# Reshaping an antibody Fv against an Arcobacteraceae DNA-binding protein

The target was a DNA-binding protein from Arcobacteraceae.

Target sequence: MSLVDISSINLIPKLVDEIKSLKSEVLELKQQLKPNYDLSKRAGVMKYLNISDSTVAKYIKEGTFKQGYHYYRELKGSKSIIRFVSGAIEEFKNQRMRK

Starting Fv, numbered sequentially along each chain: VH: QVQLVQSGAEVKKPGSSVKVSCKASGGTLSNYAIGWVRQAPGQGLEWVGSVLPETGTTNYARKFQGRVTITADKSSNIAYMELTSLRFEDTAVYYCARVKKAFQDPEGKFFLIGMGVWGQGTTVTVSS VL: QSALTQPPSASGSPGQSVTISCTGTYNDVGRYYFVSWYQQHAGKVPKLMIFEVNKRPSGVPDRFSGSKSGNTASLTVSGLQAEDEADYYCSSFDSSLGSYVFGGGTKLTVL

Predicted starting complex, target first:
């Protein structure tokens, strides 16, 4: 007496493929549930790092956020505005999570 | 859709000067930086300098200080690079490029984050 | 001598991944999050492939990616295709020179 039906053996590769597909779909759904913050802007950085406006200002003033690394002044003619560098902000969060 | 069109090829003698133009069409130079990059035959890319058309502020590579003048006329959308006292090693293709994103260091110099729109290049040949 | 050091050549077979390094100092690659990569086919103008270390301009395929660690930035080209055969240049600002600098270039060959 066999514990495994031959038709069931033929389904194993299909089940593996379905599980992989489901895993991919779950990961996609989890990404859709995550807010997609604009990390080039102060408000997006505040939400992404879960910090206040005054904390962003403190990080800039004390050098926790470095000009030319975490943020820069984007030139608009004779004026400039502060923009954040998304890759550096992501790096900053990841380093904090490792502690 | 912005395009940068440069002036034509030039053949110059040592000791003379060349002035290369770079005209923006389909957009303006306002709110951008214009960078100049050269490439000698068989060699890599070399930054020459840049200008902010809105203010006229320039930044030159140390190698070219005293020999290069970069200007921009924002009303005509033309930037210029003039190189004087030409030498044989100045033989190169000279490119202009437009940069949307730039930053300013604490000393007031500005820098190119990434040159996204390039002119077609101007060949300058220095020969006797 | 170039301020940023790149290997003079790199190669890979179609479908493989190739990584090109760009080594600077603290005063450039280490200090700034503003490494860019340019692709140049023979006889053509340079094209911006990566800026701000890891960002792609519109129209650049996602098989081009960038990263940095310490004073070294890297360009990775995955799923290598024949059209990727070109010269690749990194660039950064260098605070000690007061200058925007390029690497010496890497000729990527697709085997």
């Amino acid at each position: 007496m066999s514990l495994v039906d031959i038709s069931s053996i033929n389904l194993i590769p299909k089940l593996v493929d379905e599980i992989k597909s489901l895993k991919s779909e779950v990961l996609e759904l989890k990404q859709q549930l995550k807010p997609n913050y604009d990390l080039s802007k102060r408000a997006g950085v505040m939400k992404y790092l879960n910090i206040s406006d005054s904390t962003v200002a403190k990080y800039i003033k004390e050098g926790t956020f470095k000009q030319g690394y975490h943020y820069y002044r984007e030139l608009k003619g004779s004026k400039s505005i502060i923009r954040f560098v998304s890759g550096a902000i992501e790096e900053f969060k990841n380093q904090r999570m490792r502690k | 859709q912005v395009q940068l069109v440069q002036s034509g090829a030039e053949v110059k003698k040592p000791g003379s000067s060349v002035k290369v133009s770079c005209k923006a069409s389909g957009g303006t130079l306002s709110n951008y930086a214009i960078g100049w990059v050269r490439q000698a035959p068989g060699q890599g890319l070399e930054w020459v300098g840049s200008v902010l058309p809105e203010t006229g502020t320039t930044n030159y590579a140390r190698k070219f200080q005293g020999r290069v003048t970069i200007t921009a006329d924002k009303s005509s959308n033309i930037a210029y690079m003039e190189l004087t006292s030409l030498r044989f090693e100045d033989t190169a293709v000279y490119y202009c490029a437009r940069v949307k994103k730039a930053f300013q260091d604490p000393e007031g110099k500005f820098f190119l984050i990434g040159m996204g729109v390039w002119g077609q290049g101007t060949t300058v040949t220095v020969s006797s | 001598q170039s301020a940023l050091t790149q290997p003079p050549s790199a190669s890979g077979s179609p479908g493989q991944s190739v990584t090109i390094s760009c080594t600077g100092t603290y005063n450039d690659v280490g200090r700034y999050y503003f490494v860019s990569w340019y692709q140049q086919h023979a006889g053509k103008v340079p094209k911006l492939m990566i800026f701000e270390v890891n960002k792609r301009p519109s129209g650049v395929p996602d098989r081009f990616s960038g990263s940095k660690s310490g004073n070294t930035a890297s360009l990775t080209v995955s799923g290598l295709q024949a059209e990727d055969e070109a010269d690749y240049y990194c660039s950064s600002f260098d605070s000690s020179l007061g200058s925007y600098v390029f690497g010496g270039g890497t000729k990527l060959t697709v085997l």

All structures and binding effects here were computed, not measured.

## Step 1

Heavy A102W, F103Y and F110K came with light K55I. Heavy A102 had rested on target L75 and heavy F103 on target Y72, while heavy F110 grazed target L75 and light K55 grazed target S86. Put simply, the set was predicted to make the binder stick far less tightly. No reliable pose emerged to show which replacement was responsible.

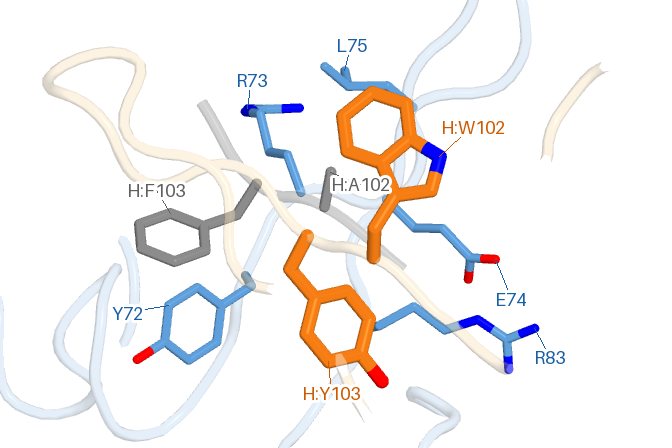
Heavy F103Y and A102W, old side chains gray and new ones orange, with target Y72, L75 and neighbors in blue. Only one of the repeated predictions is pictured each time, with dashes for its possible hydrogen bonds; the description keeps to bonds found in a majority of the models.

## Step 2

Heavy I34V shortened a CDR-H1 residue that had no lasting target contact. In the model, it appeared to leave the binder better at binding, and this variant became the template. Valine also stayed off the target, so its contacts did not explain the gain; it may have changed how the nearby loops settled.

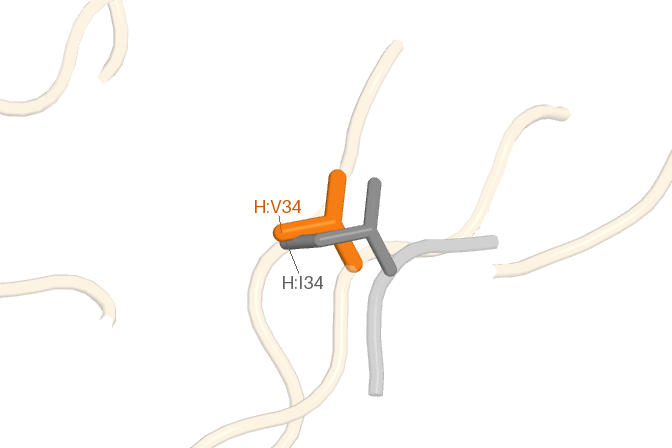
Heavy I34V, with no target residue close enough to draw.

## Step 3

Heavy K101R and I113V joined light Y32S and Y33F. Heavy K101 had brushed target Y72 and E74, and heavy I113 lay against target Y72. Light Y32 touched target G68, while light Y33 hydrogen-bonded to the backbones of target G68 and G87 and covered Y69, V85, G87 and A88.

The predicted interaction suffered badly. In a shifted pose, heavy R101 formed a salt bridge with target E74 but approached the like-charged R83. Heavy V113 lost contact, light S32 only skimmed target Y72, and light F33 kept just target Y69 and V85. The lost packing and hydrogen bonds probably outweighed what was gained.

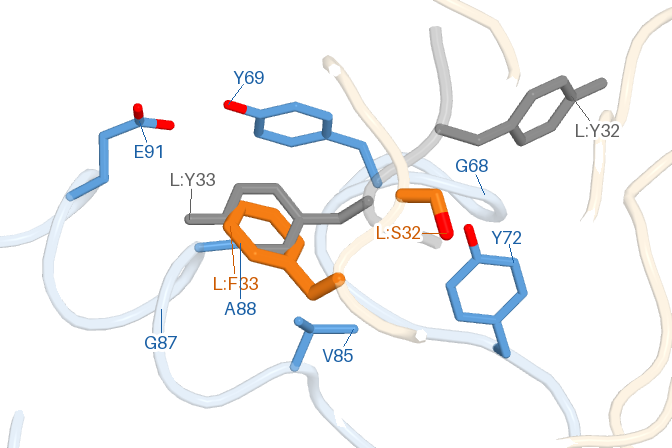
Light Y33F and Y32S near target G68, Y69, V85 and G87.

## Step 4

Light R31M removed a CDR-L1 charge that lay at the fringe of target G68 and Y69. This variant was expected to bind far more weakly than the template. Methionine made the same faint contacts, leaving the loss unexplained. Arginine may have supported the loop's shape or electrostatics.

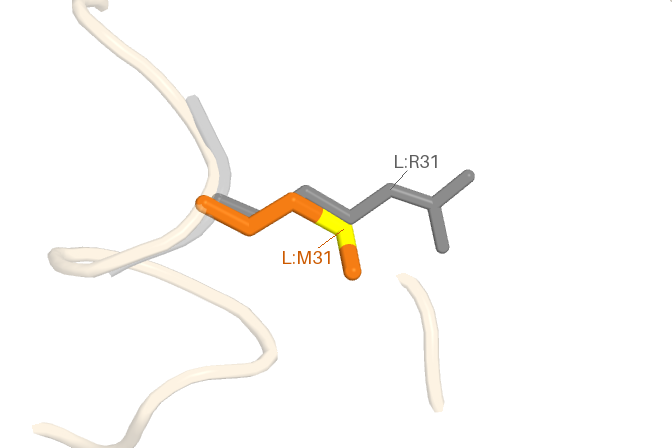
Light R31M, with no target residue within drawing range.

## Step 5

Heavy T55A and Q104P came with light F34W and E52Y. Heavy T55 had touched target S78, and heavy Q104 made backbone hydrogen bonds with target Q67 and R73 and leaned on L75. Light F34 covered target G68, Y72 and V85, and light E52 grazed the latter two.

Affinity was estimated to be far below the template's, and no dependable pose was found. Proline lacks a backbone NH and tryptophan needs extra room, so either could have disturbed the fit.

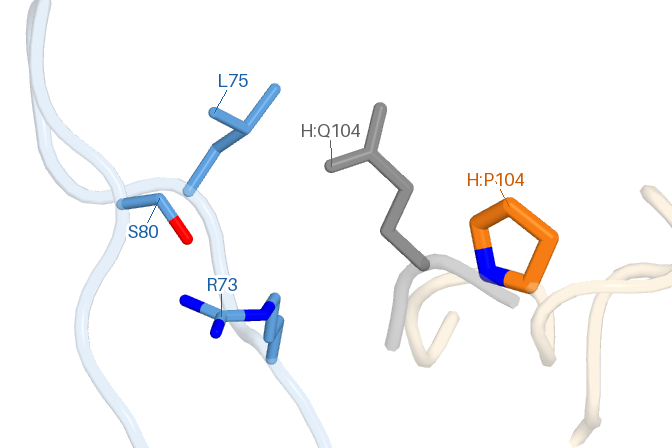
Heavy Q104P beside target R73, L75 and S80.

## Step 6

Heavy N31D, E54H and Q104E accompanied light F93P. In the template, heavy N31 and light F93 had no persistent contacts, heavy E54 touched target G77, and heavy Q104 engaged target Q67, R73 and L75. Relative to the template, predicted binding improved, and all four replacements were carried forward.

Heavy E104 kept glutamine's contacts and added packing and a salt bridge with target R73. Heavy D31 met target K76 and bonded backbone to backbone with G77, while heavy H54 reached target G77 and S78. Heavy K101 gained a hydrogen bond to target Y72, although heavy F110 left target L75. Acidic side chains plausibly suited this basic stretch, but none was tested alone.

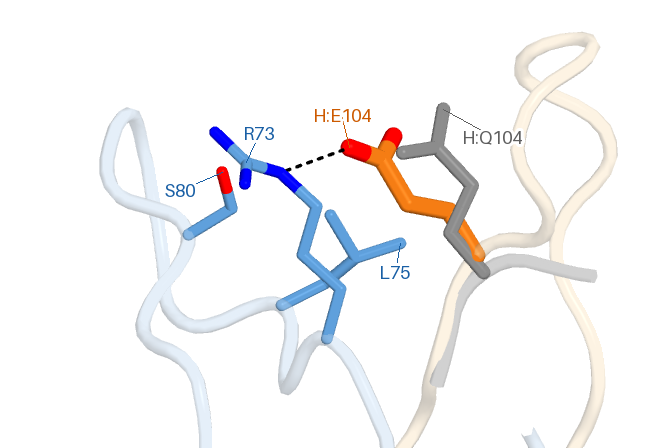
Heavy Q104E beside target R73, L75 and S80.

## Step 7

Heavy K101T, A102T and F103E came with light G30L. Heavy K101 had engaged target Y72 and E74, heavy A102 paired with the backbone of target L75, and heavy F103 rested on target Y72. Light G30 skimmed target Y69.

In short, the modelled binder stuck much less tightly. It could not be placed reliably, but trading an aromatic ring for a carboxylate against target Y72 was a plausible cost.

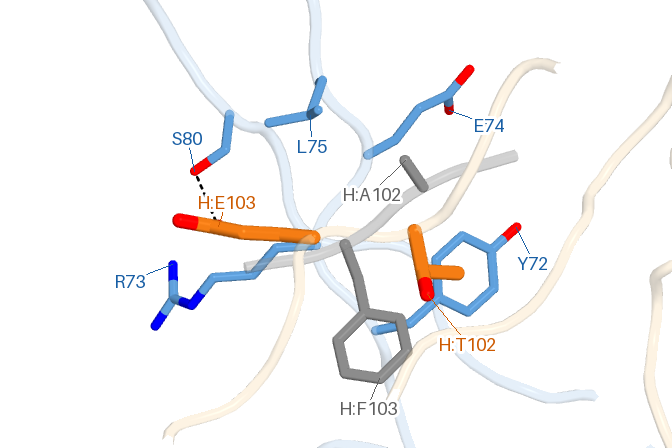
Heavy F103E and A102T near target Y72, R73, E74 and L75.

## Step 8

Heavy A102F and E107S joined light V29I and Y32P. Heavy A102 had its backbone bond to target L75, light Y32 lay on target G68, and the other two made no regular contact. The combination appeared to leave the modelled binder better at binding, and it became the template.

The pose moved. Heavy F102 paired with the backbone of target R73 and nestled against R73, L75 and S80, while heavy K100 took over the bond to target L75. Light P32 only grazed target Y69, and heavy S107 and light I29 stayed clear. Hydrogen bonds from heavy D31 to target G77 and heavy K101 to target Y72 were lost. The larger ring may have compensated by burying more surface, though its effect was not isolated.

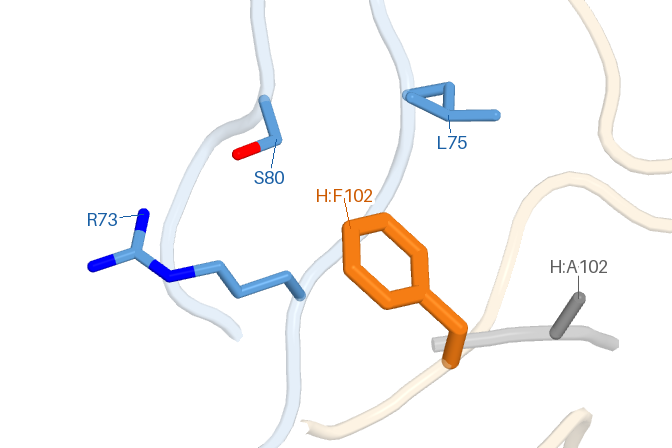
Heavy A102F with target R73, L75 and S80.

## Step 9

Heavy Y32I, F102E and E104W came with light Y33F. Heavy Y32 had brushed target L75, heavy F102 sat against target R73, L75 and S80, and heavy E104 bonded to target Q67. Light Y33 covered the patch around target V85 and hydrogen-bonded to E91.

The computed interaction suffered severely, with no trustworthy pose. Likely liabilities were a charge in place of the heavy F102 ring and the loss of the light Y33 hydroxyl.

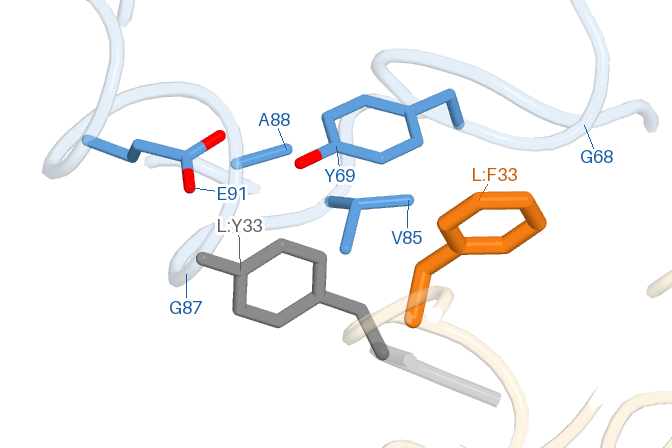
Light Y33F laid onto the template's pose, near target Y69, V85 and E91.

## Step 10

Heavy A33P altered a CDR-H1 residue in slight contact with target L75. The variant was expected to bind much more weakly than the template. Proline made no stable contact, and the pose shifted. Heavy E104 reached target L75, but heavy K100 and F102 lost their backbone bonds to target L75 and R73. Proline's rigidity probably unsettled the neighboring CDR-H3.

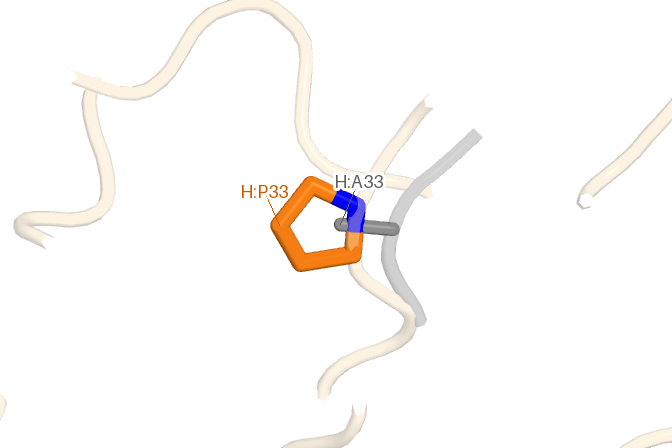
Heavy A33P, with the old binder laid onto the new pose and no target residue near enough to draw.

## Step 11

Heavy K100Q and E104N accompanied light F34V and E52K. The heavy residues had made backbone bonds to target L75 and Q67, respectively. Light F34 covered target G68, Y72 and V85, and light E52 touched target V85 and bonded to the backbone of S86.

Estimated affinity fell far below the template's, and the pose was unresolved. Valine may have been too small, and lysine could not have accepted a hydrogen bond as glutamate can.

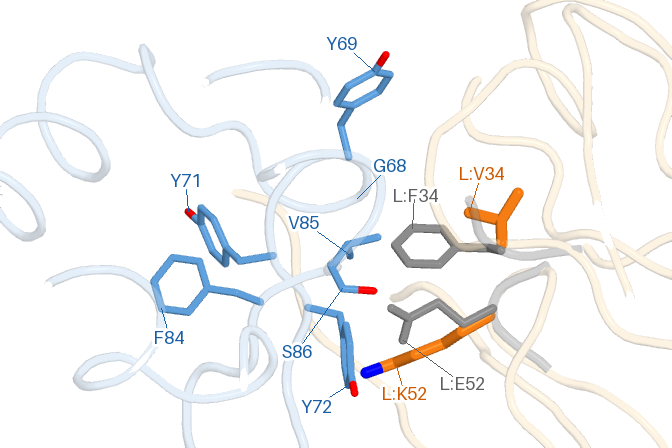
Light E52K and F34V laid onto the template's pose, near target Y72, V85 and S86.

## Step 12

Heavy D31N, H54E and F102A restored starting residues, alongside light R31G. Heavy D31 had grazed target L75 and G77, heavy H54 leaned on target L75, and heavy F102 contacted target R73, L75 and S80. Light R31 skimmed target Y69.

Against the template, predicted binding deteriorated sharply, with no credible pose. Losing the phenyl ring may have hurt, but step 4 suggested that removing light R31 could have been enough.

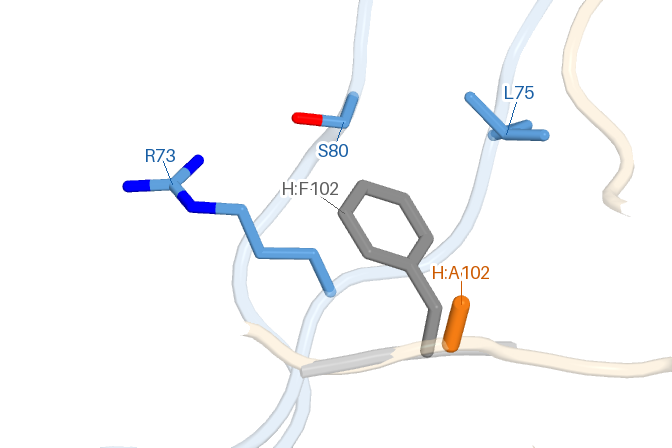
Heavy F102A laid onto the template's pose, with target R73, L75 and S80.

## Step 13

Heavy D31N and H54E and light R31G were repeated, now with heavy F102P at the position paired with the backbone of target R73. Put simply, this binder was also predicted to stick far less tightly, and its placement was uncertain. Proline cannot donate a backbone hydrogen bond, although the changes shared with step 12 could have explained both results.

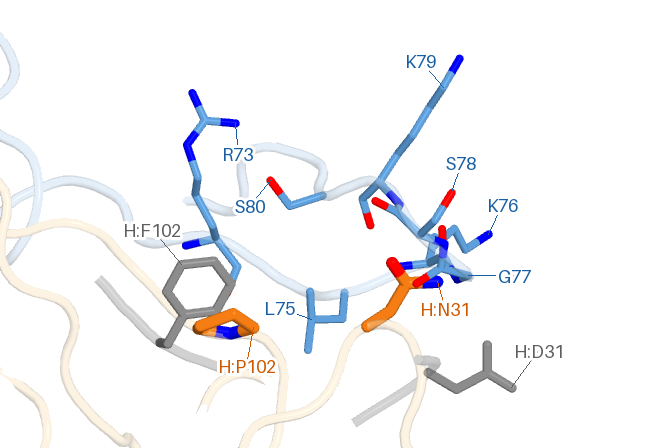
Heavy F102P and D31N laid onto the template's pose, near target R73, L75, K76 and G77.

## Step 14

Heavy A33V, H54N, F102Y and F103Q came together. The first three positions had bordered target L75, heavy A33 only faintly, while heavy F103 lay against target Q67, G68 and Y72.

In the model, the binder appeared far worse at binding, and no convincing pose formed. Glutamine may have sacrificed aromatic packing, so the milder heavy F102Y could not be judged separately.

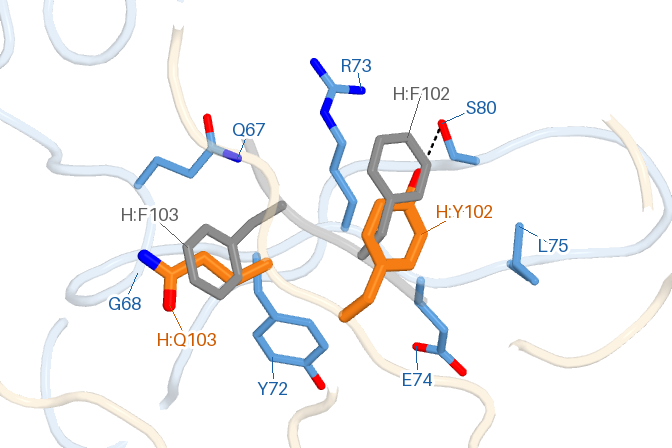
Heavy F102Y and F103Q near target Q67, Y72, R73 and L75.

## Step 15

Heavy K101S and F103R joined light P32K and Y33G. Both heavy residues had rested on target Y72. Light P32 brushed target Y69, and light Y33 engaged target Y69, V85, G87, A88 and E91.

The predicted interaction suffered greatly. No firm pose was available, but stripping aromatic rings from both chains probably removed too much packing.

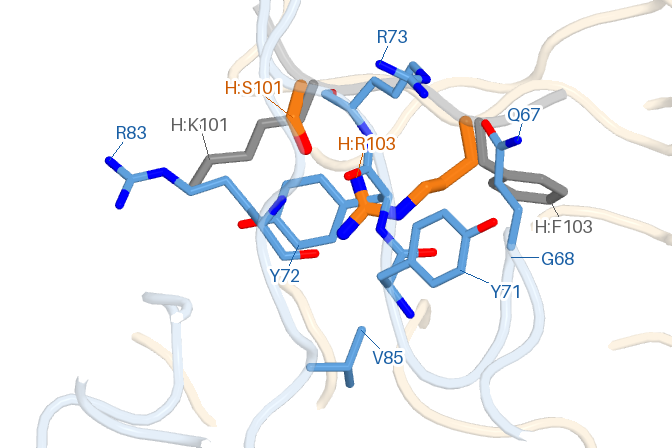
Heavy F103R and K101S laid onto the template's pose, near target Q67, Y72 and R83.

## What the predictions favored

The best design came from step 8 and was predicted to bind far better than the start. It carried heavy N31D, I34V, E54H, A102F, Q104E and E107S, plus light V29I, Y32P and F93P.

Final Fv: VH: QVQLVQSGAEVKKPGSSVKVSCKASGGTLSDYAVGWVRQAPGQGLEWVGSVLPHTGTTNYARKFQGRVTITADKSSNIAYMELTSLRFEDTAVYYCARVKKFFEDPSGKFFLIGMGVWGQGTTVTVSS VL: QSALTQPPSASGSPGQSVTISCTGTYNDIGRPYFVSWYQQHAGKVPKLMIFEVNKRPSGVPDRFSGSKSGNTASLTVSGLQAEDEADYYCSSPDSSLGSYVFGGGTKLTVL

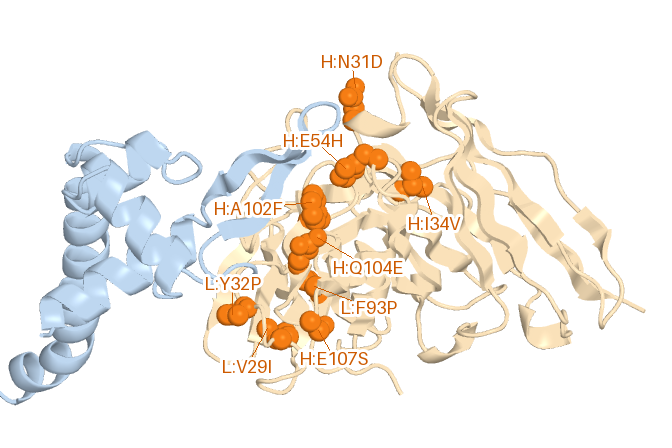
The final complex, target pale blue and binder pale orange, with side chains that differ from the start as orange spheres.

In this confidently modelled interface, CDR-H3 followed a target strand, with backbone bonds from heavy K100 to target L75 and from heavy F102 to target R73. The predictions favored phenylalanine at heavy 102 and 103, with heavy K101, F103 and I113 surrounding target Y72 and heavy H54 against target L75. Heavy E104 held target Q67 through a backbone bond, its earlier salt bridge gone.

On the light chain, they favored Y33, whose ring covered the patch around target V85 while its hydroxyl could reach target E91. An aromatic light F34 spanned target G68, Y72 and V85, and polar light E52 and K55 hydrogen-bonded to target S86.

Single replacements supported valine at heavy 34 and argued against proline at heavy 33 or methionine at light 31, despite little direct contact at any of them. The combined replacements suggested, less certainly, avoiding small or charged substitutes for the interface aromatics, and avoiding proline where CDR-H3 bonded through its backbone.